Client: The target is a TetR/AcrR family transcriptional regulator C-terminal domain-containing protein from Actinomycetes: REPNEENLPLLDAAGTPAHRLATLVRAHLRHLARRRVEHLVALHELASLTAAHRAEIDGYRRFYQRRVRDVVAAGMRSGEFGVPDAQLAAFGLCDMLNGFSNWFVEGRELELTDVVEGYVELIVRRMLGATGSL

The starting minibinder is: MREFKKGEPMTEKEASEVFEYLRKKFKAGTITEEEREVLRDAVFDVQAMEYAPPELAKAAEEVDKEL

Here is the predicted structure of the unmutated complex.
Amino acid sequence: REPNEENLPLLDAAGTPAHRLATLVRAHLRHLARRRVEHLVALHELASLTAAHRAEIDGYRRFYQRRVRDVVAAGMRSGEFGVPDAQLAAFGLCDMLNGFSNWFVEGRELELTDVVEGYVELIVRRMLGATGSL
Amino acid sequence: MREFKKGEPMTEKEASEVFEYLRKKFKAGTITEEEREVLRDAVFDVQAMEYAPPELAKAAEEVDKEL
Repeated sequence: REPNEENLPLLDAAGTPAHRLATLVRAHLRHLARRRVEHLVALHELASLTAAHRAEIDGYRRFYQRRVRDVVAAGMRSGEFGVPDAQLAAFGLCDMLNGFSNWFVEGRELELTDVVEGYVELIVRRMLGATGSL
Repeated sequence: MREFKKGEPMTEKEASEVFEYLRKKFKAGTITEEEREVLRDAVFDVQAMEYAPPELAKAAEEVDKEL
């Protein structure tokens, strides 16, 4: 399985914390849309993996969340984000992104590009409080 | 236990072991700045565990408040 680990380097890219998160959100959702069936199967089958494989996957999931937390915390220190707790924001942000696979079906009423930009607005501007151009 | 640096993935077992080891150094006042950041990662991982033992989770919460 390919969890969302291929997108982690985007958090190391140049730019403000808000730009880095917006880029990650866009890449994350596009990845899920492209691999929707594989992602839903992976989520459903996680409990059936061997203990060692599950432990490795869980470790990468937490590592991804920690990287997101660190970028959120950087934006809090710079005054760019207005959330009270970077850890909670990271948990909520990642849950929102992964939940996208449960309801989005490409080719229906909502276009992928519109949904992706809507998520960027909801997460980076509304939840985290960023005010700049993304 | 192998050495962990900030920003490395950890299994639940690794996170628990790192947490307990570095917690002792933290309480003893012998923890380095680099080890403190690794402890912060371990605390995060314990708090993110789906089935963390209650005493482990409580200890991580207490350490988190002190960090």

Consultant: All the structures and outcomes here are computed predictions, with no experimental check.

Client: What does Asp45→Glu do in the binder's second helix?

Consultant: Asp45 lies against target Arg62 and forms salt bridges with it and Arg66. The change is predicted to impair binding, and the mutant has no reliable pose. Since the charge is preserved, the extra length probably misplaces the carboxylate.

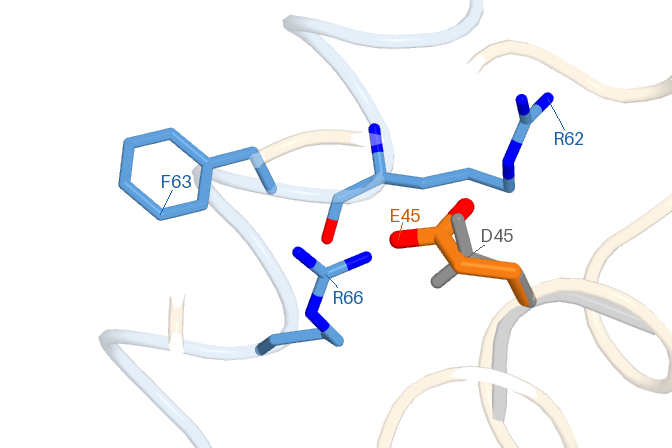
Asp45→Glu overlaid on the baseline pose, with the old side chain gray, the new one orange, and target Arg62, Phe63 and Arg66 blue. Dashes in these pictures mark polar contacts in a single prediction; the text goes by what most predictions agree on, which may be fewer bonds.

Client: And Asp64→His, in the binder's third helix?

Consultant: Asp64 has no consistent partner on the target. Computed binding goes up, making this the baseline. His64 hydrogen-bonds to target Asp85 and rests against Gln87. Histidine can donate a hydrogen bond to an acid that aspartate would tend to repel, which may explain the gain.

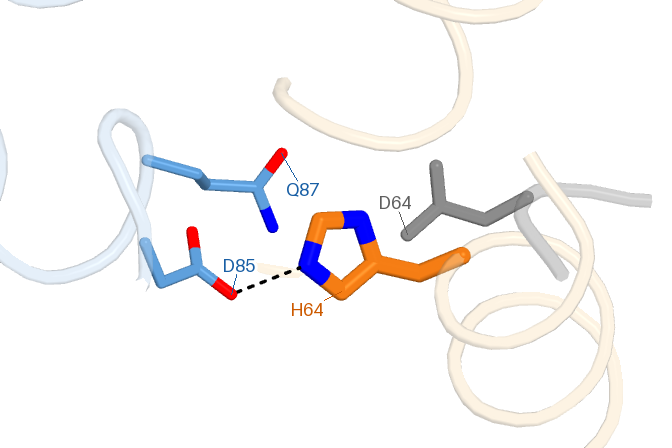
Asp64→His with target Asp85 and Gln87.

Client: What about Pro9→Lys, in the binder's opening loop?

Consultant: Pro9 sits against target Tyr60 and Phe63. The mutant ranks better and is carried forward. Lys9 keeps both contacts and adds target Gly59, while binder Lys6 loses its salt bridge to target Asp70 and its proximity to Arg69. A long, flexible side chain may follow this aromatic surface more closely.

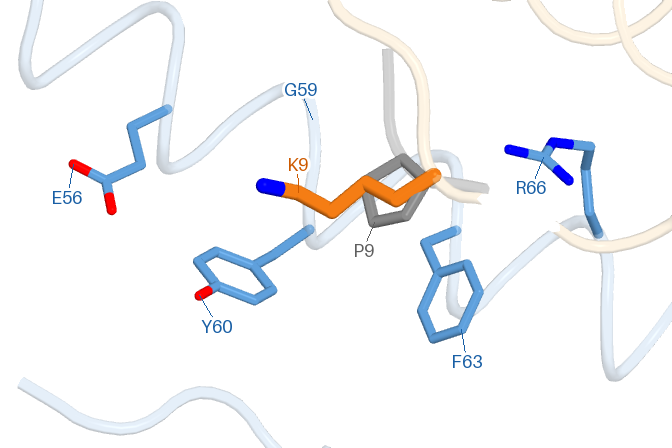
Pro9→Lys with target Gly59, Tyr60 and Phe63.

Client: How does Phe44→Gln fare, in the binder's second helix?

Consultant: Phe44 nestles among target Gln65, Arg66, Arg69, Gln87 and Phe91. Computed binding goes down sharply, and no dependable pose emerges. Glutamine probably cannot replace the ring's broad nonpolar contact with Phe91 and the surrounding side-chain stems.

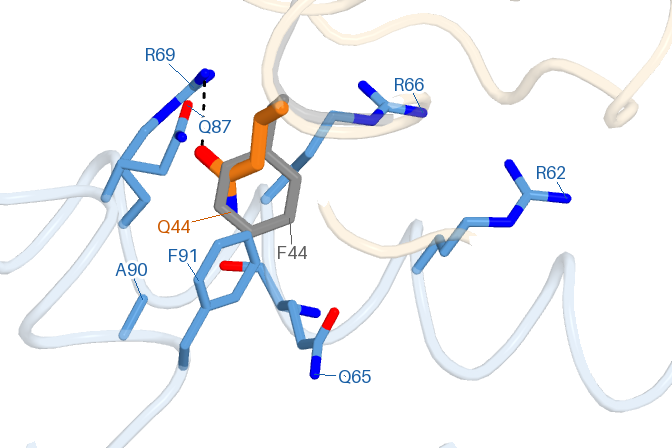
Phe44→Gln amid target Gln65, Arg66, Arg69, Gln87 and Phe91.

Client: With those arginines nearby, what about Phe44→Asp?

Consultant: The same ring is replaced, including its contacts with target Arg66 and Arg69. This mutant ranks far worse and cannot be placed with confidence. An opposite charge apparently does not make up for leaving the pocket unfilled.

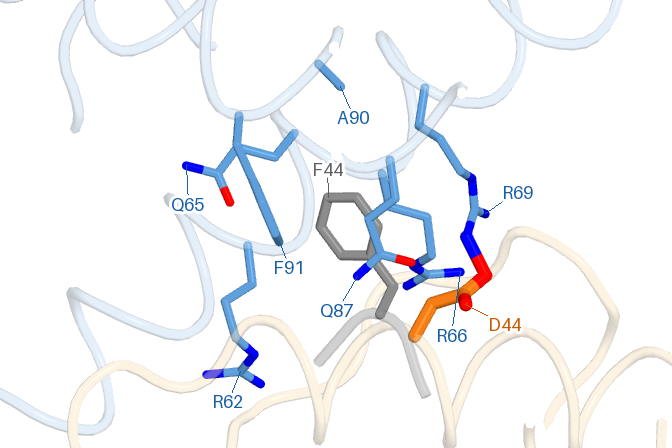
Phe44→Asp amid target Gln65, Arg66, Arg69, Gln87 and Phe91.

Client: What happens with Arg40→Trp, a turn earlier in that helix?

Consultant: Arg40 has a backbone hydrogen bond with target Arg69. The change is predicted to improve binding and joins the baseline. Trp40 keeps the bond and lies against target Arg69 and Ala73. Added packing and less positive charge beside an arginine may both help.

Elsewhere, binder Lys6 regains its earlier contacts and binder Asp41 comes near target Asp70. Packing is lost between binder Asp45 and target Arg62, and between binder Gln47 and target Phe91.

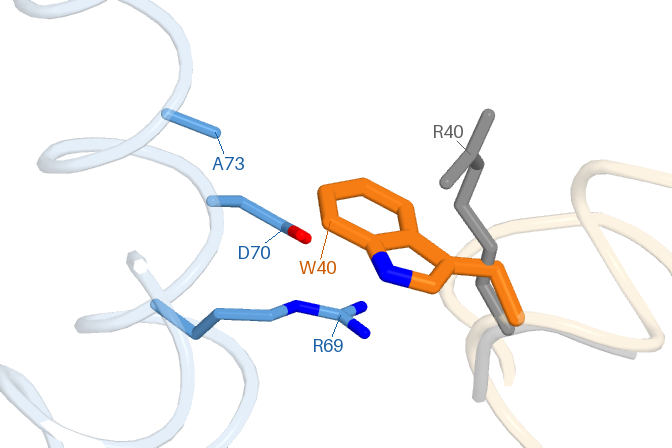
Arg40→Trp with target Arg69, Asp70 and Ala73.

Client: And next door on the binder, Asp41→Tyr?

Consultant: Asp41 leans on target Arg66 and forms salt bridges with Arg66 and Arg69, though it is close to the like-charged Asp70. The mutant ranks far worse, with its pose uncertain. Losing the bridges is a likely cause, and the ring may also crowd the site.

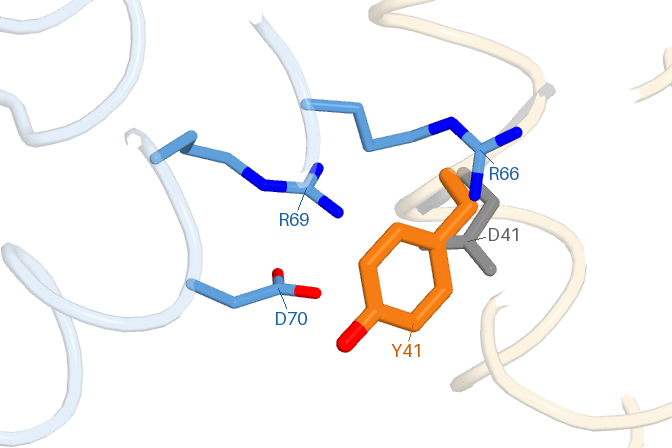
Asp41→Tyr overlaid on the baseline pose, with target Arg66, Arg69 and Asp70.

Client: What does Gln47→Tyr do, farther along that helix?

Consultant: Binder Gln47 hydrogen-bonds to target Gln87. Computed binding drops steeply, leaving no trustworthy pose. A rigid, bulky ring may be unable to reproduce that bond in the space available.

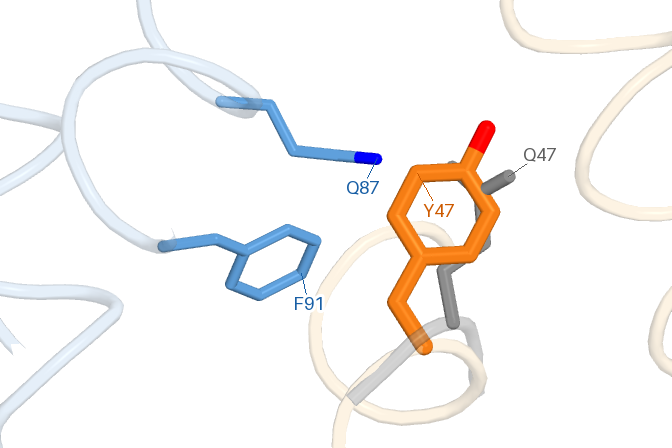
Gln47→Tyr overlaid on the baseline pose, with target Gln87 and Phe91.

Client: Back in the binder's loop, how about Lys9→Arg?

Consultant: Lys9 touches target Gly59, Tyr60 and Phe63. The mutant ranks about the same, so lysine stays. Arg9 keeps the aromatic contacts but loses Gly59, while binder Gln47 meets target Phe91 again. Either long, positive side chain seems to serve.

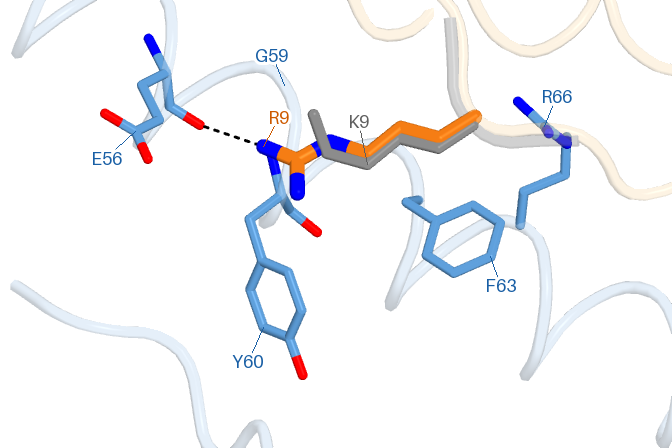
Lys9→Arg with target Gly59, Tyr60 and Phe63.

Client: What if the binder takes Phe44→Tyr?

Consultant: That adds a hydroxyl to the ring held by target Gln65, Arg66, Arg69, Gln87 and Phe91. It is predicted to impair binding severely. Yet Tyr44 keeps those neighbors and hydrogen-bonds to Gln65, and binder Asp45 gains packing against target Arg62 and Arg66. The contacts do not explain the loss; perhaps the pocket tolerates polar groups poorly, as glutamine and aspartate also suggest.

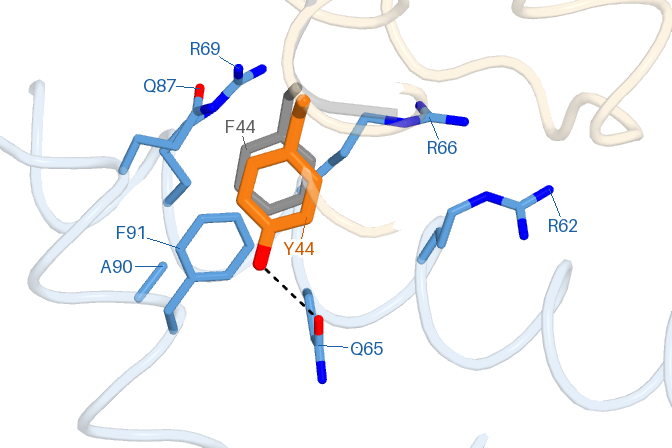
Phe44→Tyr amid target Gln65, Arg66, Arg69, Gln87 and Phe91.

Client: How does Asp41→Gln compare with the baseline?

Consultant: The binder acid that pairs with target Arg66 and Arg69 becomes a neutral amide. Computed binding goes far down, with no convincing pose. Since glutamine and tyrosine both fare badly, the missing charge is a likelier explanation than ring bulk.

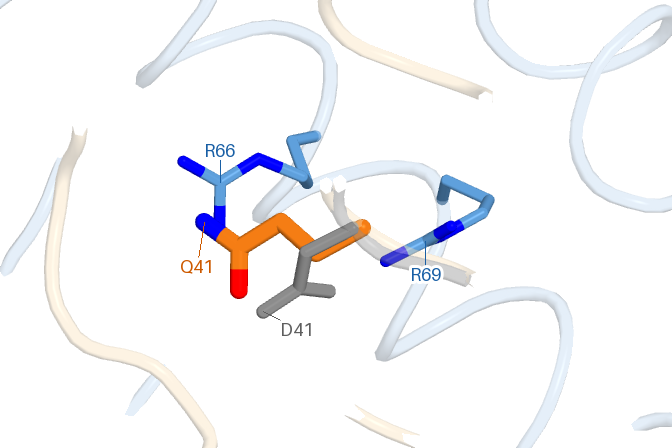
Asp41→Gln overlaid on the baseline pose, with target Arg66 and Arg69.

Client: And Glu8→Ile, in the binder's opening loop?

Consultant: Glu8 has a backbone hydrogen bond with target Arg66. This mutant ranks much worse, and its placement is unreliable. A backbone bond alone does not explain that. Branched isoleucine might distort the loop, or the acid might matter near so many target arginines.

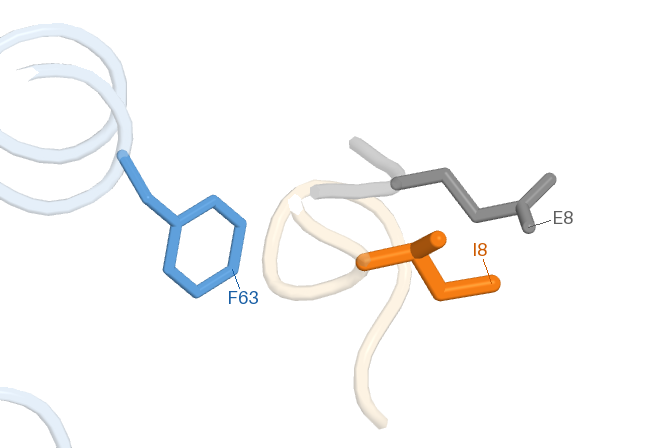
Glu8→Ile overlaid on the baseline pose, with target Phe63.

Client: What about Met49→Glu, in the loop after the binder's second helix?

Consultant: Met49 only grazes target Arg62. The change is predicted to impair binding greatly. Glu49 forms a salt bridge with Arg62 but sits near target Asp58. Meanwhile Arg62 loses its backbone hydrogen bond with binder Met10 and its bridge to binder Asp45, which now rests against target Arg66. The new acid seems to draw Arg62 away from more useful partners.

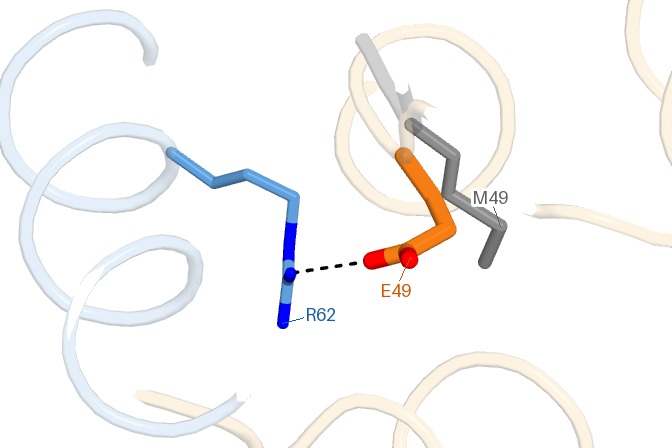
Met49→Glu with target Arg62.

Client: How does Gly7→Met turn out, in the opening loop?

Consultant: Binder Gly7 lightly brushes target Phe63 and Arg66. Computed binding goes down. Met7 does reach target Arg67, but that contact may not repay the loss of glycine's backbone freedom.

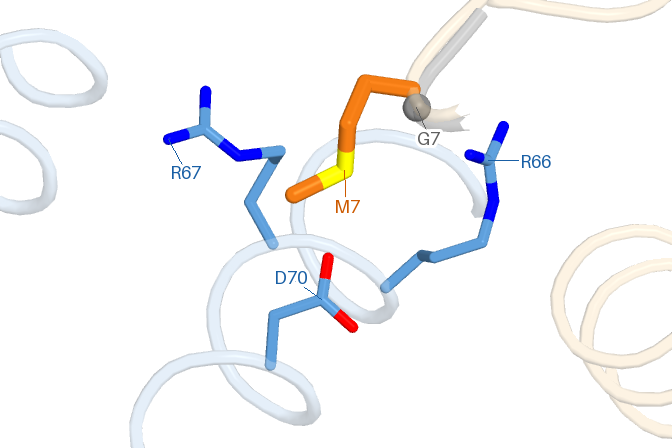
Gly7→Met with target Arg66, Arg67 and Asp70.

Client: What does Glu50→Lys do, in the loop after the second helix?

Consultant: Binder Glu50 sits near another acid, target Asp58. The mutant ranks better and becomes the baseline. Lys50 makes only glancing contact with target Asp58 and Arg61, while binder Glu12 gains a salt bridge to target Arg62. The benefit plausibly comes from relieved repulsion and that indirect gain.

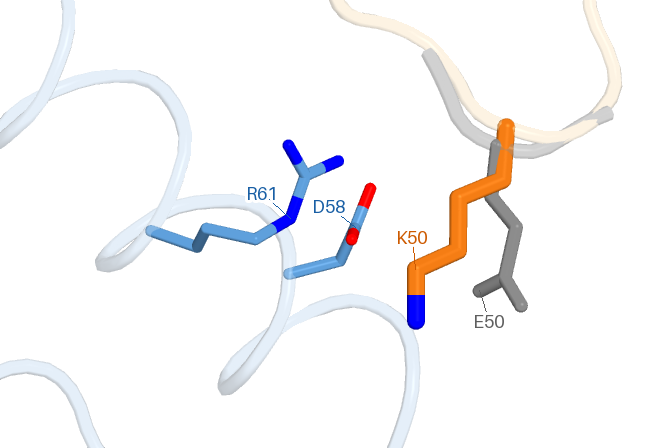
Glu50→Lys with target Asp58 and Arg61.

Client: And Glu3→Leu, near the binder's N-terminus?

Consultant: Glu3 is a loop residue with no persistent target contact. The change is predicted to impair binding. Leu3 finds no steady partner either, so the contacts offer no explanation.

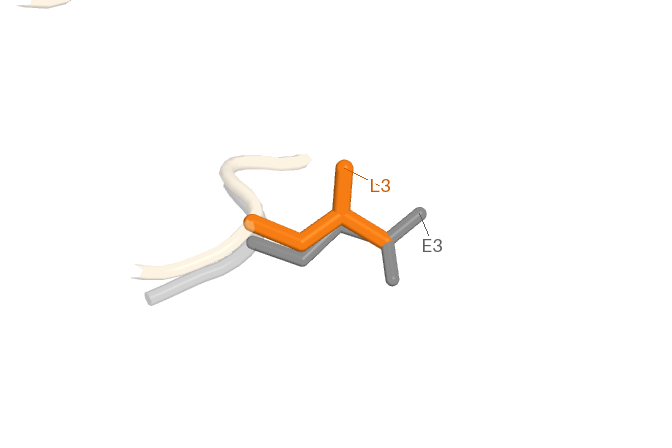
Glu3→Leu, with no target residue near enough to draw.

Client: Which design ranks best overall?

Consultant: The one combining Pro9→Lys, Arg40→Trp, Glu50→Lys and Asp64→His. It ranks far better than the start, and its interface is confidently predicted: MREFKKGEKMTEKEASEVFEYLRKKFKAGTITEEEREVLWDAVFDVQAMKYAPPELAKAAEEVHKEL

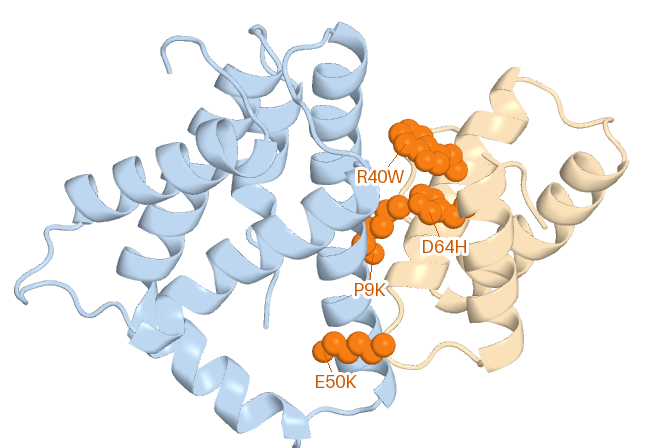
The final complex, with the target pale blue, the binder pale orange and the changed side chains as orange spheres.

Client: So what does this target want from a binder?

Consultant: The predictions favor phenylalanine at binder position 44, in the pocket beside target Phe91, flanked by aspartates at 41 and 45 that engage target Arg62, Arg66 and Arg69. Around that core, they favor tryptophan at 40 against target Arg69 and Ala73, glutamine at 47 for target Gln87, and histidine at 64 for target Asp85. The binder's opening loop does best with Gly7, Glu8 and a long side chain, lysine or arginine, at 9 over target Tyr60 and Phe63.

They disfavor polar groups at binder position 44, neutral replacements at 41, a longer acid at 45 and a bulky ring at 47. Although the target's face is rich in arginine, acids need careful placement: near target Asp58, lysine is preferred to glutamate at binder position 50, and an acid at 49 appears to cost more in existing bonds than it adds.